Mutating a nanobody against a Hyphomicrobiales leucyl aminopeptidase

The starting design is a 117-residue nanobody modelled against strands and loops of a leucyl aminopeptidase from Hyphomicrobiales, possibly a single domain of it. Structures and binding effects alike are computed, not measured, and reflect how a prediction model judges the interface.

Target: MAESILPQRQTPKLIVVAAFDRDEEGSLQAVYGPAEQQSEERAIRTAKALAGKHAGAIAWSREANPSIGEYGEPKTLFIGGDVPDME

Starting binder: EVQLVESGGGLVQPGRSLTLSCAASGSTMVVIAMGWYRQAPGKQRELVAAIGVSGIRYADSVKGRFTISRDNAKNSIYLQMNSLRPEDTALYYCARIDIYGDGWSYWGQGTQVTVSS

Co-folded model of the target and the binder:
């Protein structure tokens, strides 16, 4: 077994947009997505448009290799309006 | 708080089928992925199947025999296991990634599947 296995330089990204509206109890509910986007720039544009139509929207990305079940830490690209708290 | 509850495990003979269920309760947060892992004694935990925004994935050892599905209205996933073999014997865990989670952040307690004559 080689001791110096070079890490793969290409790390796939999962880039997602979601949008939210409040229900009758005032709780945020997802009304769009989560939907994968082709780029971070497109995700930001889409989330901005959705934030104008809904209570809130968020775009984020994370390193991901879904084929082996590996998912990394999310990175927020855009938040507009009311979105669920991270905690 | 999200809680994951597995069911459907049991003792079955080789060649038979089982359906595992995993219900999520407590939170309505956006689900990025849910999946099934398994761990046999003395072995590393391994991905069996996952379903999420990026589609469906299976381990090579279960392709063609296992099918994962999701019912969003019930916040549940299922694993249909056909043509079971003794090497499928393991504790099967449900796992979930939410929109803010760092990797697989939620895990069930597991349901035992034993395939034996």
């Amino acid at each position: 077994m080689a001791e110096s296995i070079l890490p793969q330089r290409q790390t796939p990204k999962l880039i997602v947009v979601a949008a939210f509206d409040r229900d009758e109890e005032g709780s945020l509910q997802a009304v769009y997505g989560p939907a994968e986007q082709q780029s971070e720039e497109r995700a930001i544009r889409t989330a901005k448009a959705l934030a104008g139509k809904h209570a809130g929207a968020i775009a984020w990305s994370r390193e991901a290799n879904p084929s082996i079940g590996e998912y990394g830490e999310p990175k927020t690209l855009f938040i507009g309006g009311d979105v669920p708290d991270m905690e | 708080e999200v809680q994951l509850v597995e069911s459907g495990g049991g003792l079955v003979q080789p060649g038979r089928s089982l359906t595992l269920s995993c219900a999520a309760s407590g939170s309505t947060m956006v689900v990025i992925a849910m999946g099934w892992y398994r761990q046999a004694p003395g072995k590393q935990r391994e991905l069996v199947a996952a379903i999420g925004v990026s589609g469906i994935r299976y381990a090579d050892s279960v392709k063609g025999r296992f099918t994962i599905s999701r019912d969003n209205a019930k916040n549940s996933i299922y694993l249909q296991m056909n043509s079971l073999r003794p090497e499928d014997t393991a504790l099967y865990y449900c796992a979930r990634i939410d929109i803010y989670g760092d990797g697989w952040s939620y895990w069930g307690q597991g349901t035992q599947v034993t395939v034996s004559s």

Numbering is sequential along each chain, not by an antibody scheme. The binder's CDR1 rests on target Phe20 and Pro34, while CDR2 meets target Pro34, Glu36, Pro66 and Ser67. CDR3 lies against target Trp60 and Tyr71 and hydrogen-bonds to target Arg62 and the backbone of Gly69, Glu73 and Pro84. Each mutation is made in the incumbent, the best binder so far.

1. Q: Which way does predicted affinity move with Val31 to Ile? A: It stays about level, and the starting design remains the incumbent. Both side chains only graze target Pro34 from CDR1, so the extra carbon appears to add nothing useful.

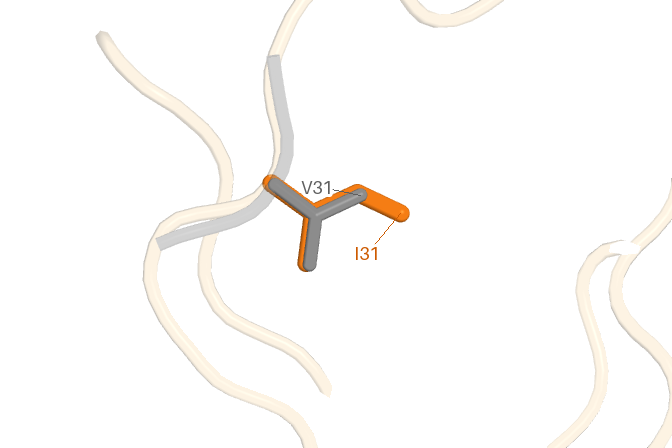
Val31 to Ile, with the old side chain gray and the new one orange; target residues, blue in close-ups, are too distant to appear here. Throughout, dashed lines are the polar contacts of just the one model drawn; the text follows the consensus of the predictions, so the two can differ.

2. Q: Is the Asp102 to Asn mutant predicted to hold the target more tightly? A: Seemingly not; its grip loosens greatly. In CDR3, Asp102 hydrogen-bonds to the backbone of target Glu73 despite their like charges. Removing the charge looks sensible, but the mutant cannot be placed reliably, leaving no contacts to explain the loss.

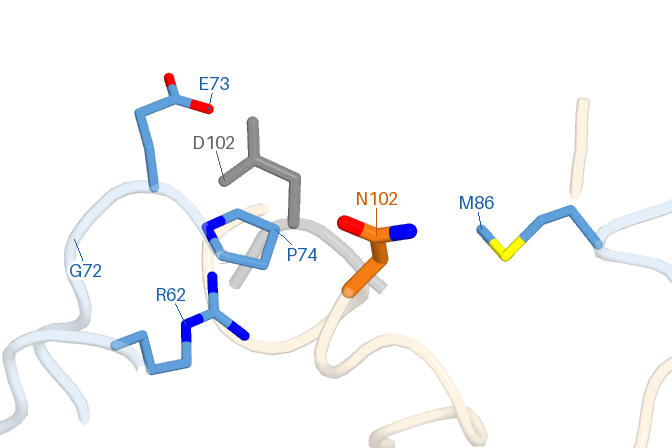
Asp102 to Asn, with target Arg62, Glu73 and Pro74.

3. Q: Does Val53 to Arg retain, exceed or fall short of the incumbent's predicted binding? A: It falls far short. Val53 in CDR2 sits against target Pro34 and Glu36. Arginine might pair with that glutamate, but no dependable binding mode emerges, perhaps because it is too long for the space.

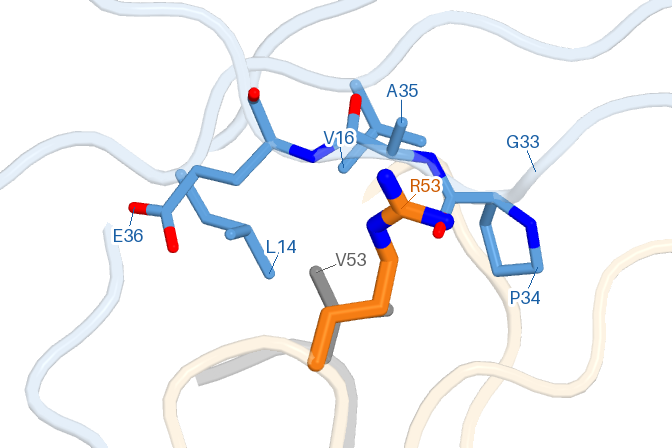
Val53 to Arg, overlaid on the incumbent's pose, with target Leu14, Pro34 and Glu36.

4. Q: If the budget covers only predicted improvements, does Arg57 to Asn qualify? A: It does; computed binding rises, and this mutant becomes the incumbent. Arginine in CDR2 leans on target Pro66 and Ser67. Asparagine still touches Ser67 and hydrogen-bonds to the Pro66 backbone, suggesting that a short amide suits this loop.

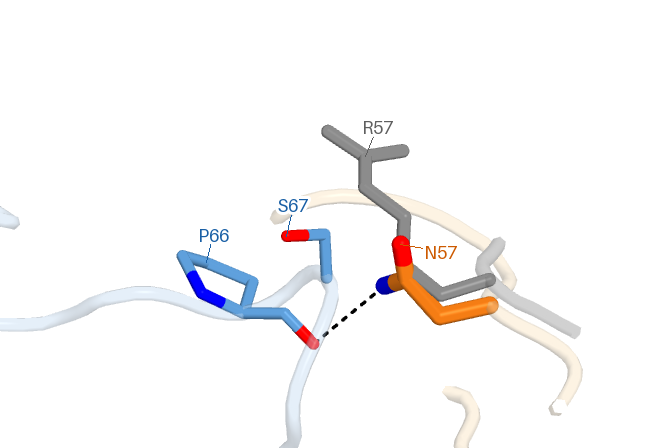
Arg57 to Asn, with target Pro66 and Ser67.

5. Q: Where does predicted affinity go with Asn57 to Lys? A: Downward, so Asn57 stays. Lysine lies along target Pro66 and Ser67 much as arginine does, and gives up the backbone hydrogen bond. This supports the inference that the bond matters.

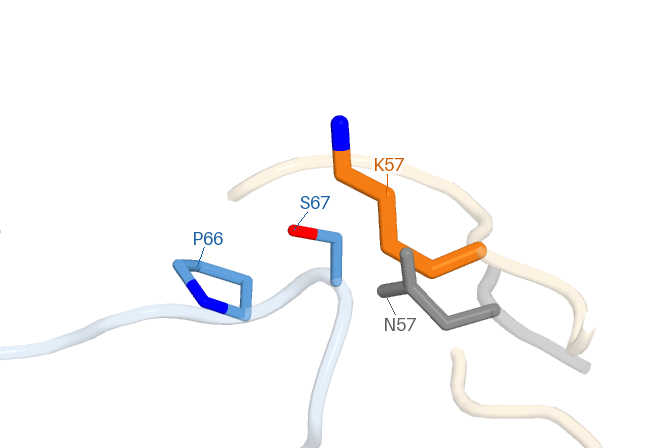
Asn57 to Lys, with target Pro66 and Ser67.

6. Q: Does the Ile97 to Glu mutant hold on more tightly in the model? A: Seemingly not; its grip is far looser. Ile97 in CDR3 presses against target Tyr71, and the mutant has no trustworthy placement. Burying a charge against that ring is probably costly.

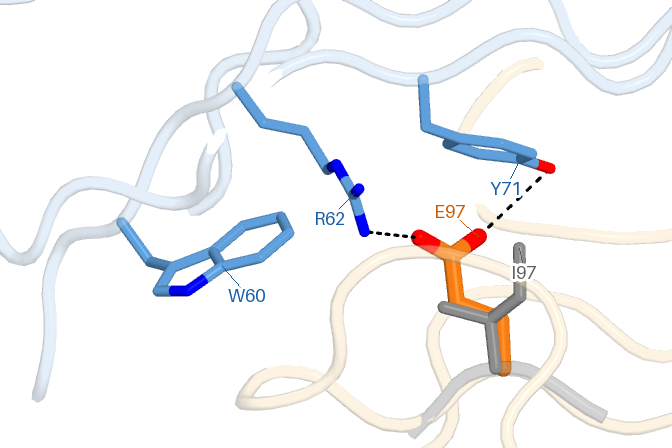
Ile97 to Glu, with target Trp60, Arg62 and Tyr71.

7. Q: Does Ile99 to Val match, exceed or trail the incumbent's computed binding? A: It exceeds it and is carried forward with Asn57. Either CDR3 residue touches target Trp60 and bonds through its backbone to target Arg62. Binder Ile32 shifts from target Trp60 to Val16, while binder Tyr100 trades packing against target Pro84 for Trp60. The smaller valine may let its neighbours settle better.

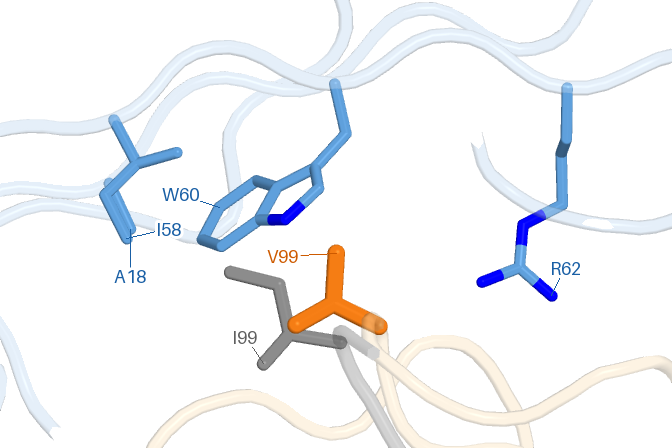
Ile99 to Val, with target Ala18, Ile58, Trp60 and Arg62.

8. Q: Does Asp102 to Phe earn a place in a budget for tighter binders? A: No; predicted binding drops. The ring touches target Glu73 and Pro74 but loses the hydrogen bond to the Glu73 backbone, which may outweigh any relief of charge repulsion. Contacts also shift at binder Val30, Val53 and Trp104.

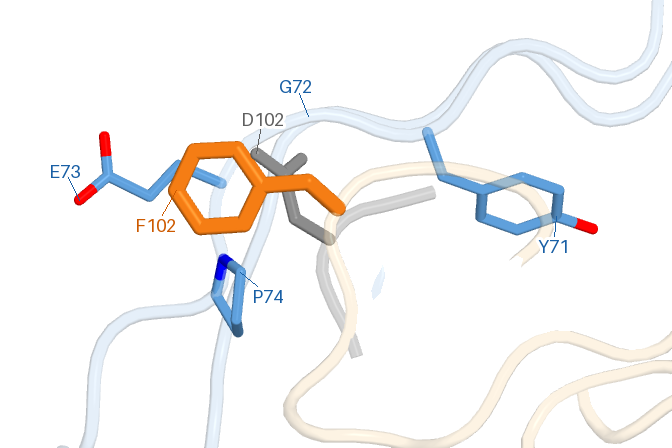
Asp102 to Phe, with target Tyr71, Glu73 and Pro74.

9. Q: Which way does Asp102 to Asn move this incumbent's predicted affinity? A: Hardly at all, so Asp102 stays. Asparagine preserves both the contact with target Glu73 and the bond to its backbone, while binder Val53 exchanges target Glu36 for Leu14. With Asn57 and Val99 in the binder, a previously damaging mutation is tolerated, and the charge seems dispensable.

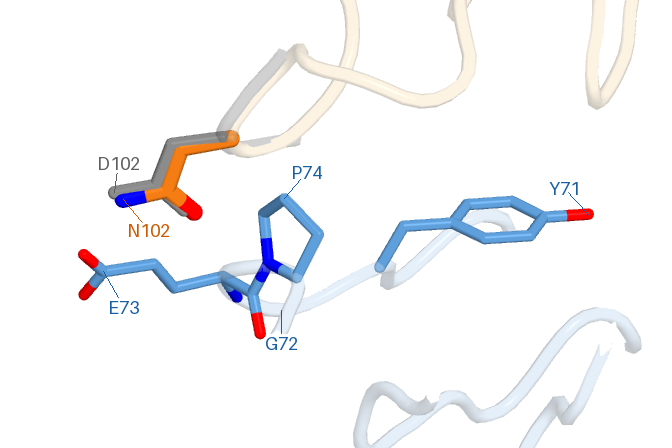
Asp102 to Asn, with target Tyr71, Glu73 and Pro74.

10. Q: Is the Tyr100 to Phe mutant expected to grip more tightly? A: Seemingly not; its hold weakens. Both CDR3 rings lie against target Trp60 and Met86, but phenylalanine lacks the hydroxyl that bonds to the backbone of target Pro84. That is the likely cost, though binder Val30 also loses target Ala18.

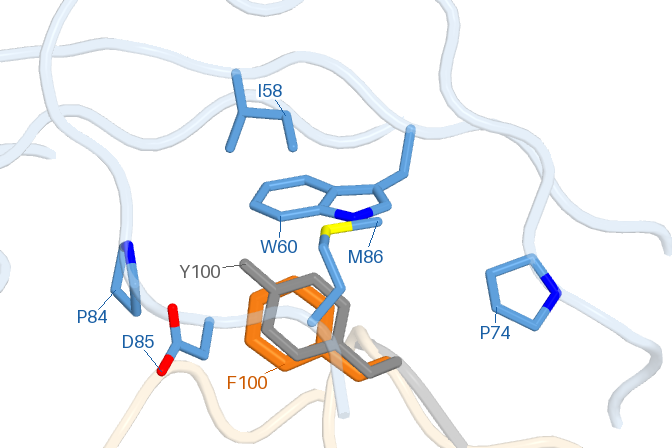
Tyr100 to Phe, with target Trp60, Pro84 and Met86.

11. Q: Does Val31 to Leu retain, exceed or fall short of the incumbent's modelled binding? A: It falls far short. Valine merely brushes target Pro34, yet the leucine mutant finds no convincing position on the target. So slight a contact does not explain the loss.

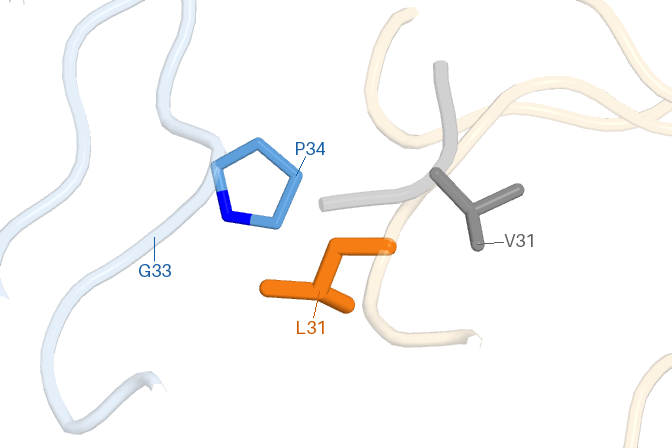
Val31 to Leu, overlaid on the incumbent's pose, with target Gly33 and Pro34.

12. Q: With funds only for improvements, does Gly101 to Asn qualify? A: Yes; predicted binding rises, and Asn101 joins the incumbent. This CDR3 position keeps its backbone hydrogen bond to target Arg62, and binder Ile32 gains contact with target Leu14. The new side chain makes no target contact itself, so it may act through loop shape.

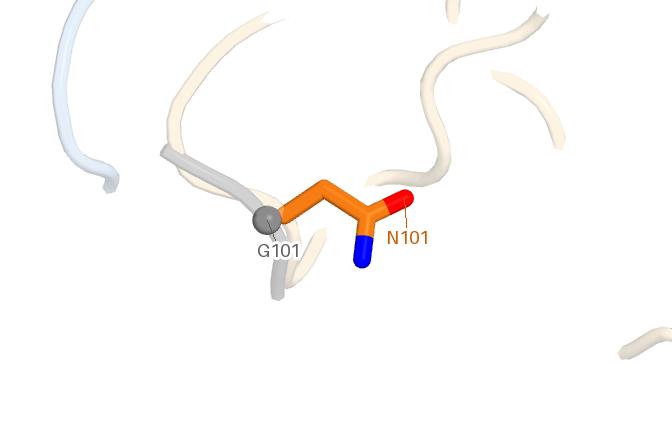
Gly101 to Asn, with no target residue near enough to draw.

13. Q: Where does Val31 to Ile take this incumbent's computed affinity? A: Sharply downward. Valine's glancing contact with target Pro34 gives way to an uncertain placement of the whole binder. The contacts offer no reason, but a mutation that is neutral in the starting design clearly need not be neutral in another.

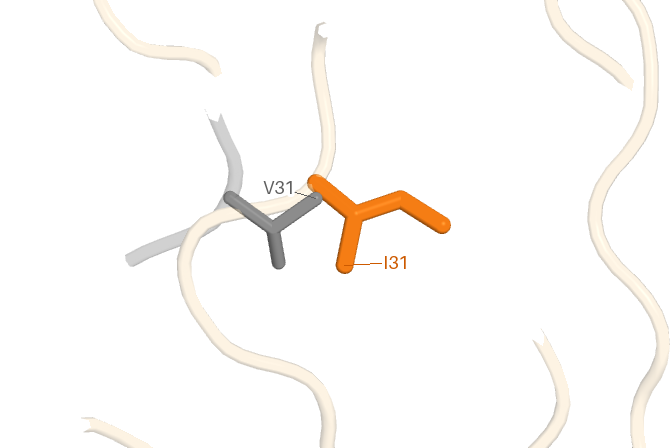
Val31 to Ile, overlaid on the incumbent's pose, with no target residue near enough to draw.

14. Q: Is the Asp102 to His mutant predicted to hold on more firmly? A: Seemingly not; its grip slackens greatly. Histidine still touches target Glu73 and hydrogen-bonds to it, but no longer to its backbone. As with phenylalanine, added bulk or the missing backbone bond may be responsible.

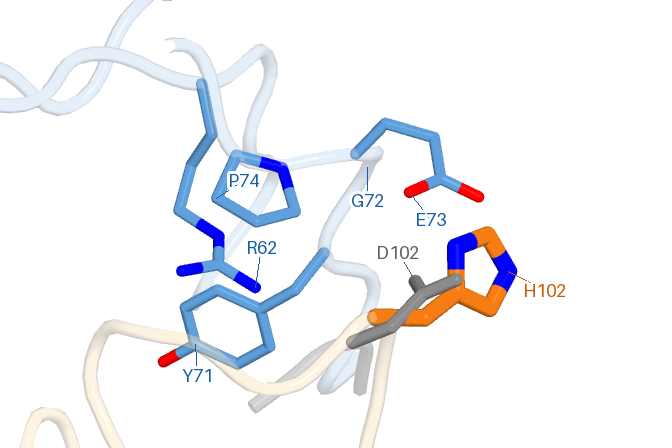
Asp102 to His, with target Arg62, Tyr71 and Glu73.

15. Q: Does Asn57 to Leu match, exceed or trail the incumbent's predicted binding? A: It trails by a wide margin. Leucine touches target Ser67 and Ile68 but cannot bond to the Pro66 backbone. Binder Ile32 and Leu47 also lose target Leu14 and Ile68, respectively. Since leucine is close to asparagine in size, the amide seems to be what counts.

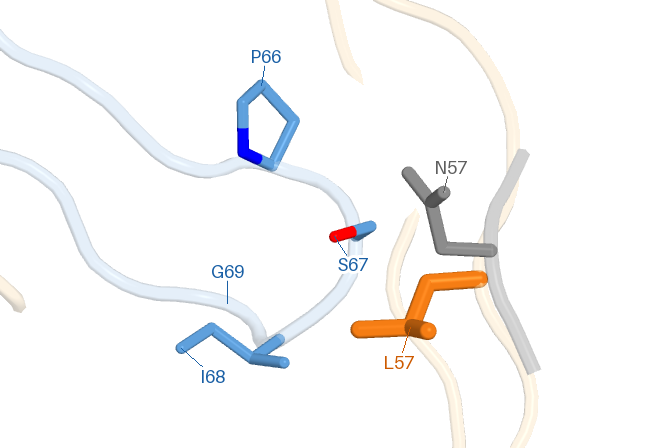
Asn57 to Leu, with target Pro66, Ser67 and Ile68.

16. Q: Does Val53 to Tyr merit a budget reserved for gains? A: No; predicted binding falls steeply. Tyrosine keeps target Pro34 but loses Glu36, and a new backbone bond between binder Gly103 and target Tyr71 does not compensate. Together with arginine, it suggests that this site has little room.

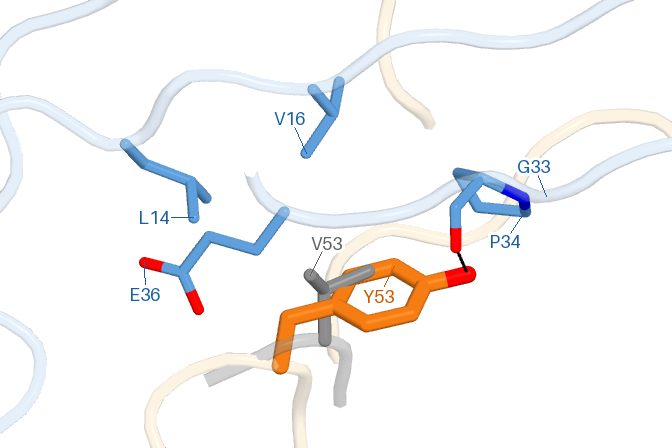
Val53 to Tyr, with target Leu14, Pro34 and Glu36.

17. Q: Which way does predicted affinity move with Val30 to Ile? A: It stays roughly put, and Val30 remains. In CDR1, valine meets target Ala18, Phe20 and Pro34, while isoleucine keeps Phe20 and Pro34. This hydrophobic patch appears to accept either branched side chain.

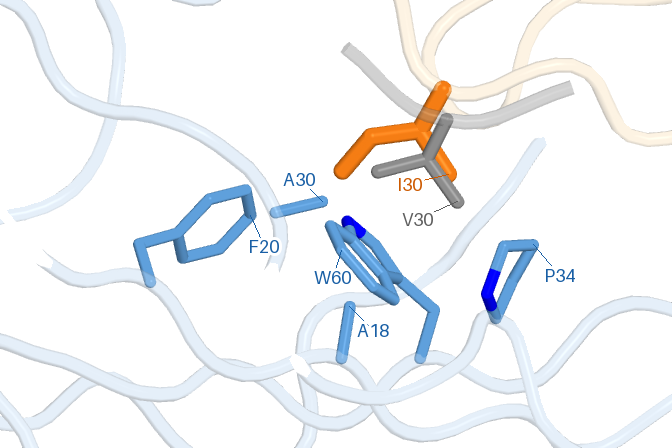
Val30 to Ile, with target Ala18, Phe20 and Pro34.

18. Q: Does the Trp104 to Leu mutant cling more tightly in the model? A: Seemingly not; its hold is far weaker. Trp104 in CDR3 rests against target Tyr71 and hydrogen-bonds to the backbone of target Gly69. Leucine has neither a ring nor a side-chain donor, which may explain why the mutant cannot be placed with confidence.

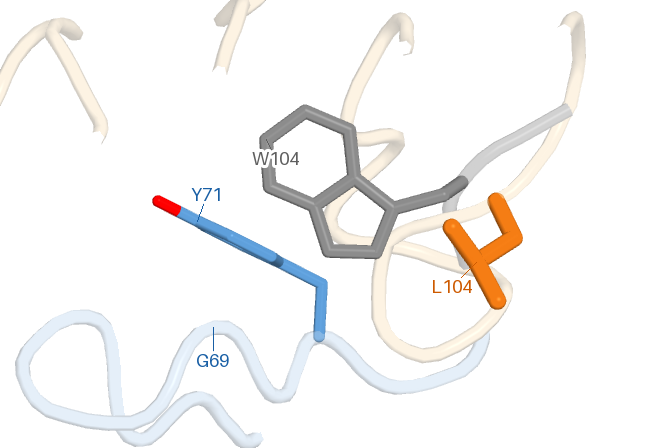
Trp104 to Leu, overlaid on the incumbent's pose, with target Gly69 and Tyr71.

19. Q: Does Ile97 to Met retain, exceed or fall short of the incumbent's computed binding? A: It falls far short. Both residues touch target Tyr71, so the contacts leave this unexplained. With glutamate also faring poorly, isoleucine's branched shape may matter beyond hydrophobicity alone.

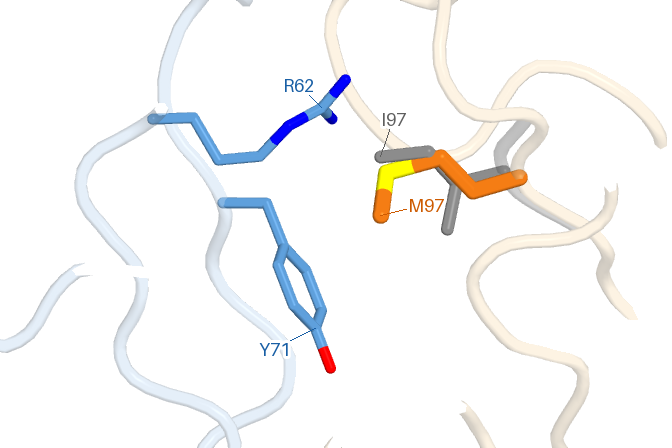
Ile97 to Met, with target Arg62 and Tyr71.

The best design combines Arg57 to Asn, Ile99 to Val and Gly101 to Asn. It is predicted to bind far better than the start, with a confidently modelled interface.

Final binder: EVQLVESGGGLVQPGRSLTLSCAASGSTMVVIAMGWYRQAPGKQRELVAAIGVSGINYADSVKGRFTISRDNAKNSIYLQMNSLRPEDTALYYCARIDVYNDGWSYWGQGTQVTVSS

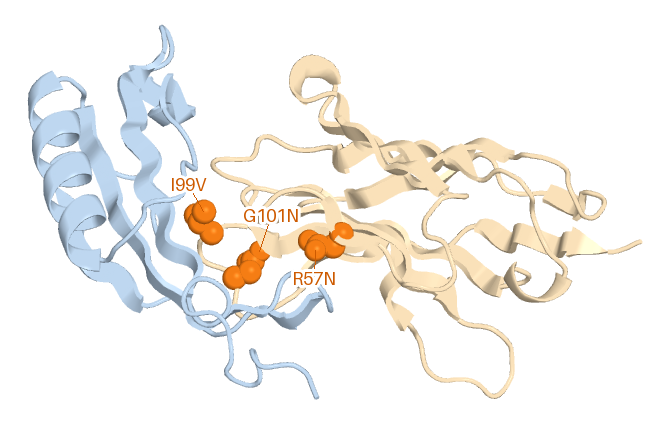
The final complex, with the target pale blue, the binder pale orange and the side chains that differ from the start as orange spheres.

The predictions favor compact hydrophobic side chains on this target's nonpolar surfaces: valine or isoleucine at binder position 30 against target Phe20, valine at 53 against target Pro34, isoleucine at 97 against target Tyr71, and valine at 99 against target Trp60.

They also favor side chains that hydrogen-bond to the backbone of the target's loops. Binder Asn57, Asp102 and Trp104 reach target Pro66, Glu73 and Gly69, respectively. Tyrosine is preferred to phenylalanine at binder position 100, although the final model shows only its contact with target Met86. Asparagine is preferred to glycine at 101, probably for an indirect reason.

In the binder, the predictions argue against large residues at 53 or 102, glutamate or methionine at 97, and giving up the hydrogen bonds at 57 or 104. Val31 and Asp102 are safest left alone, since even conservative mutations there are neutral in one background and very costly in another.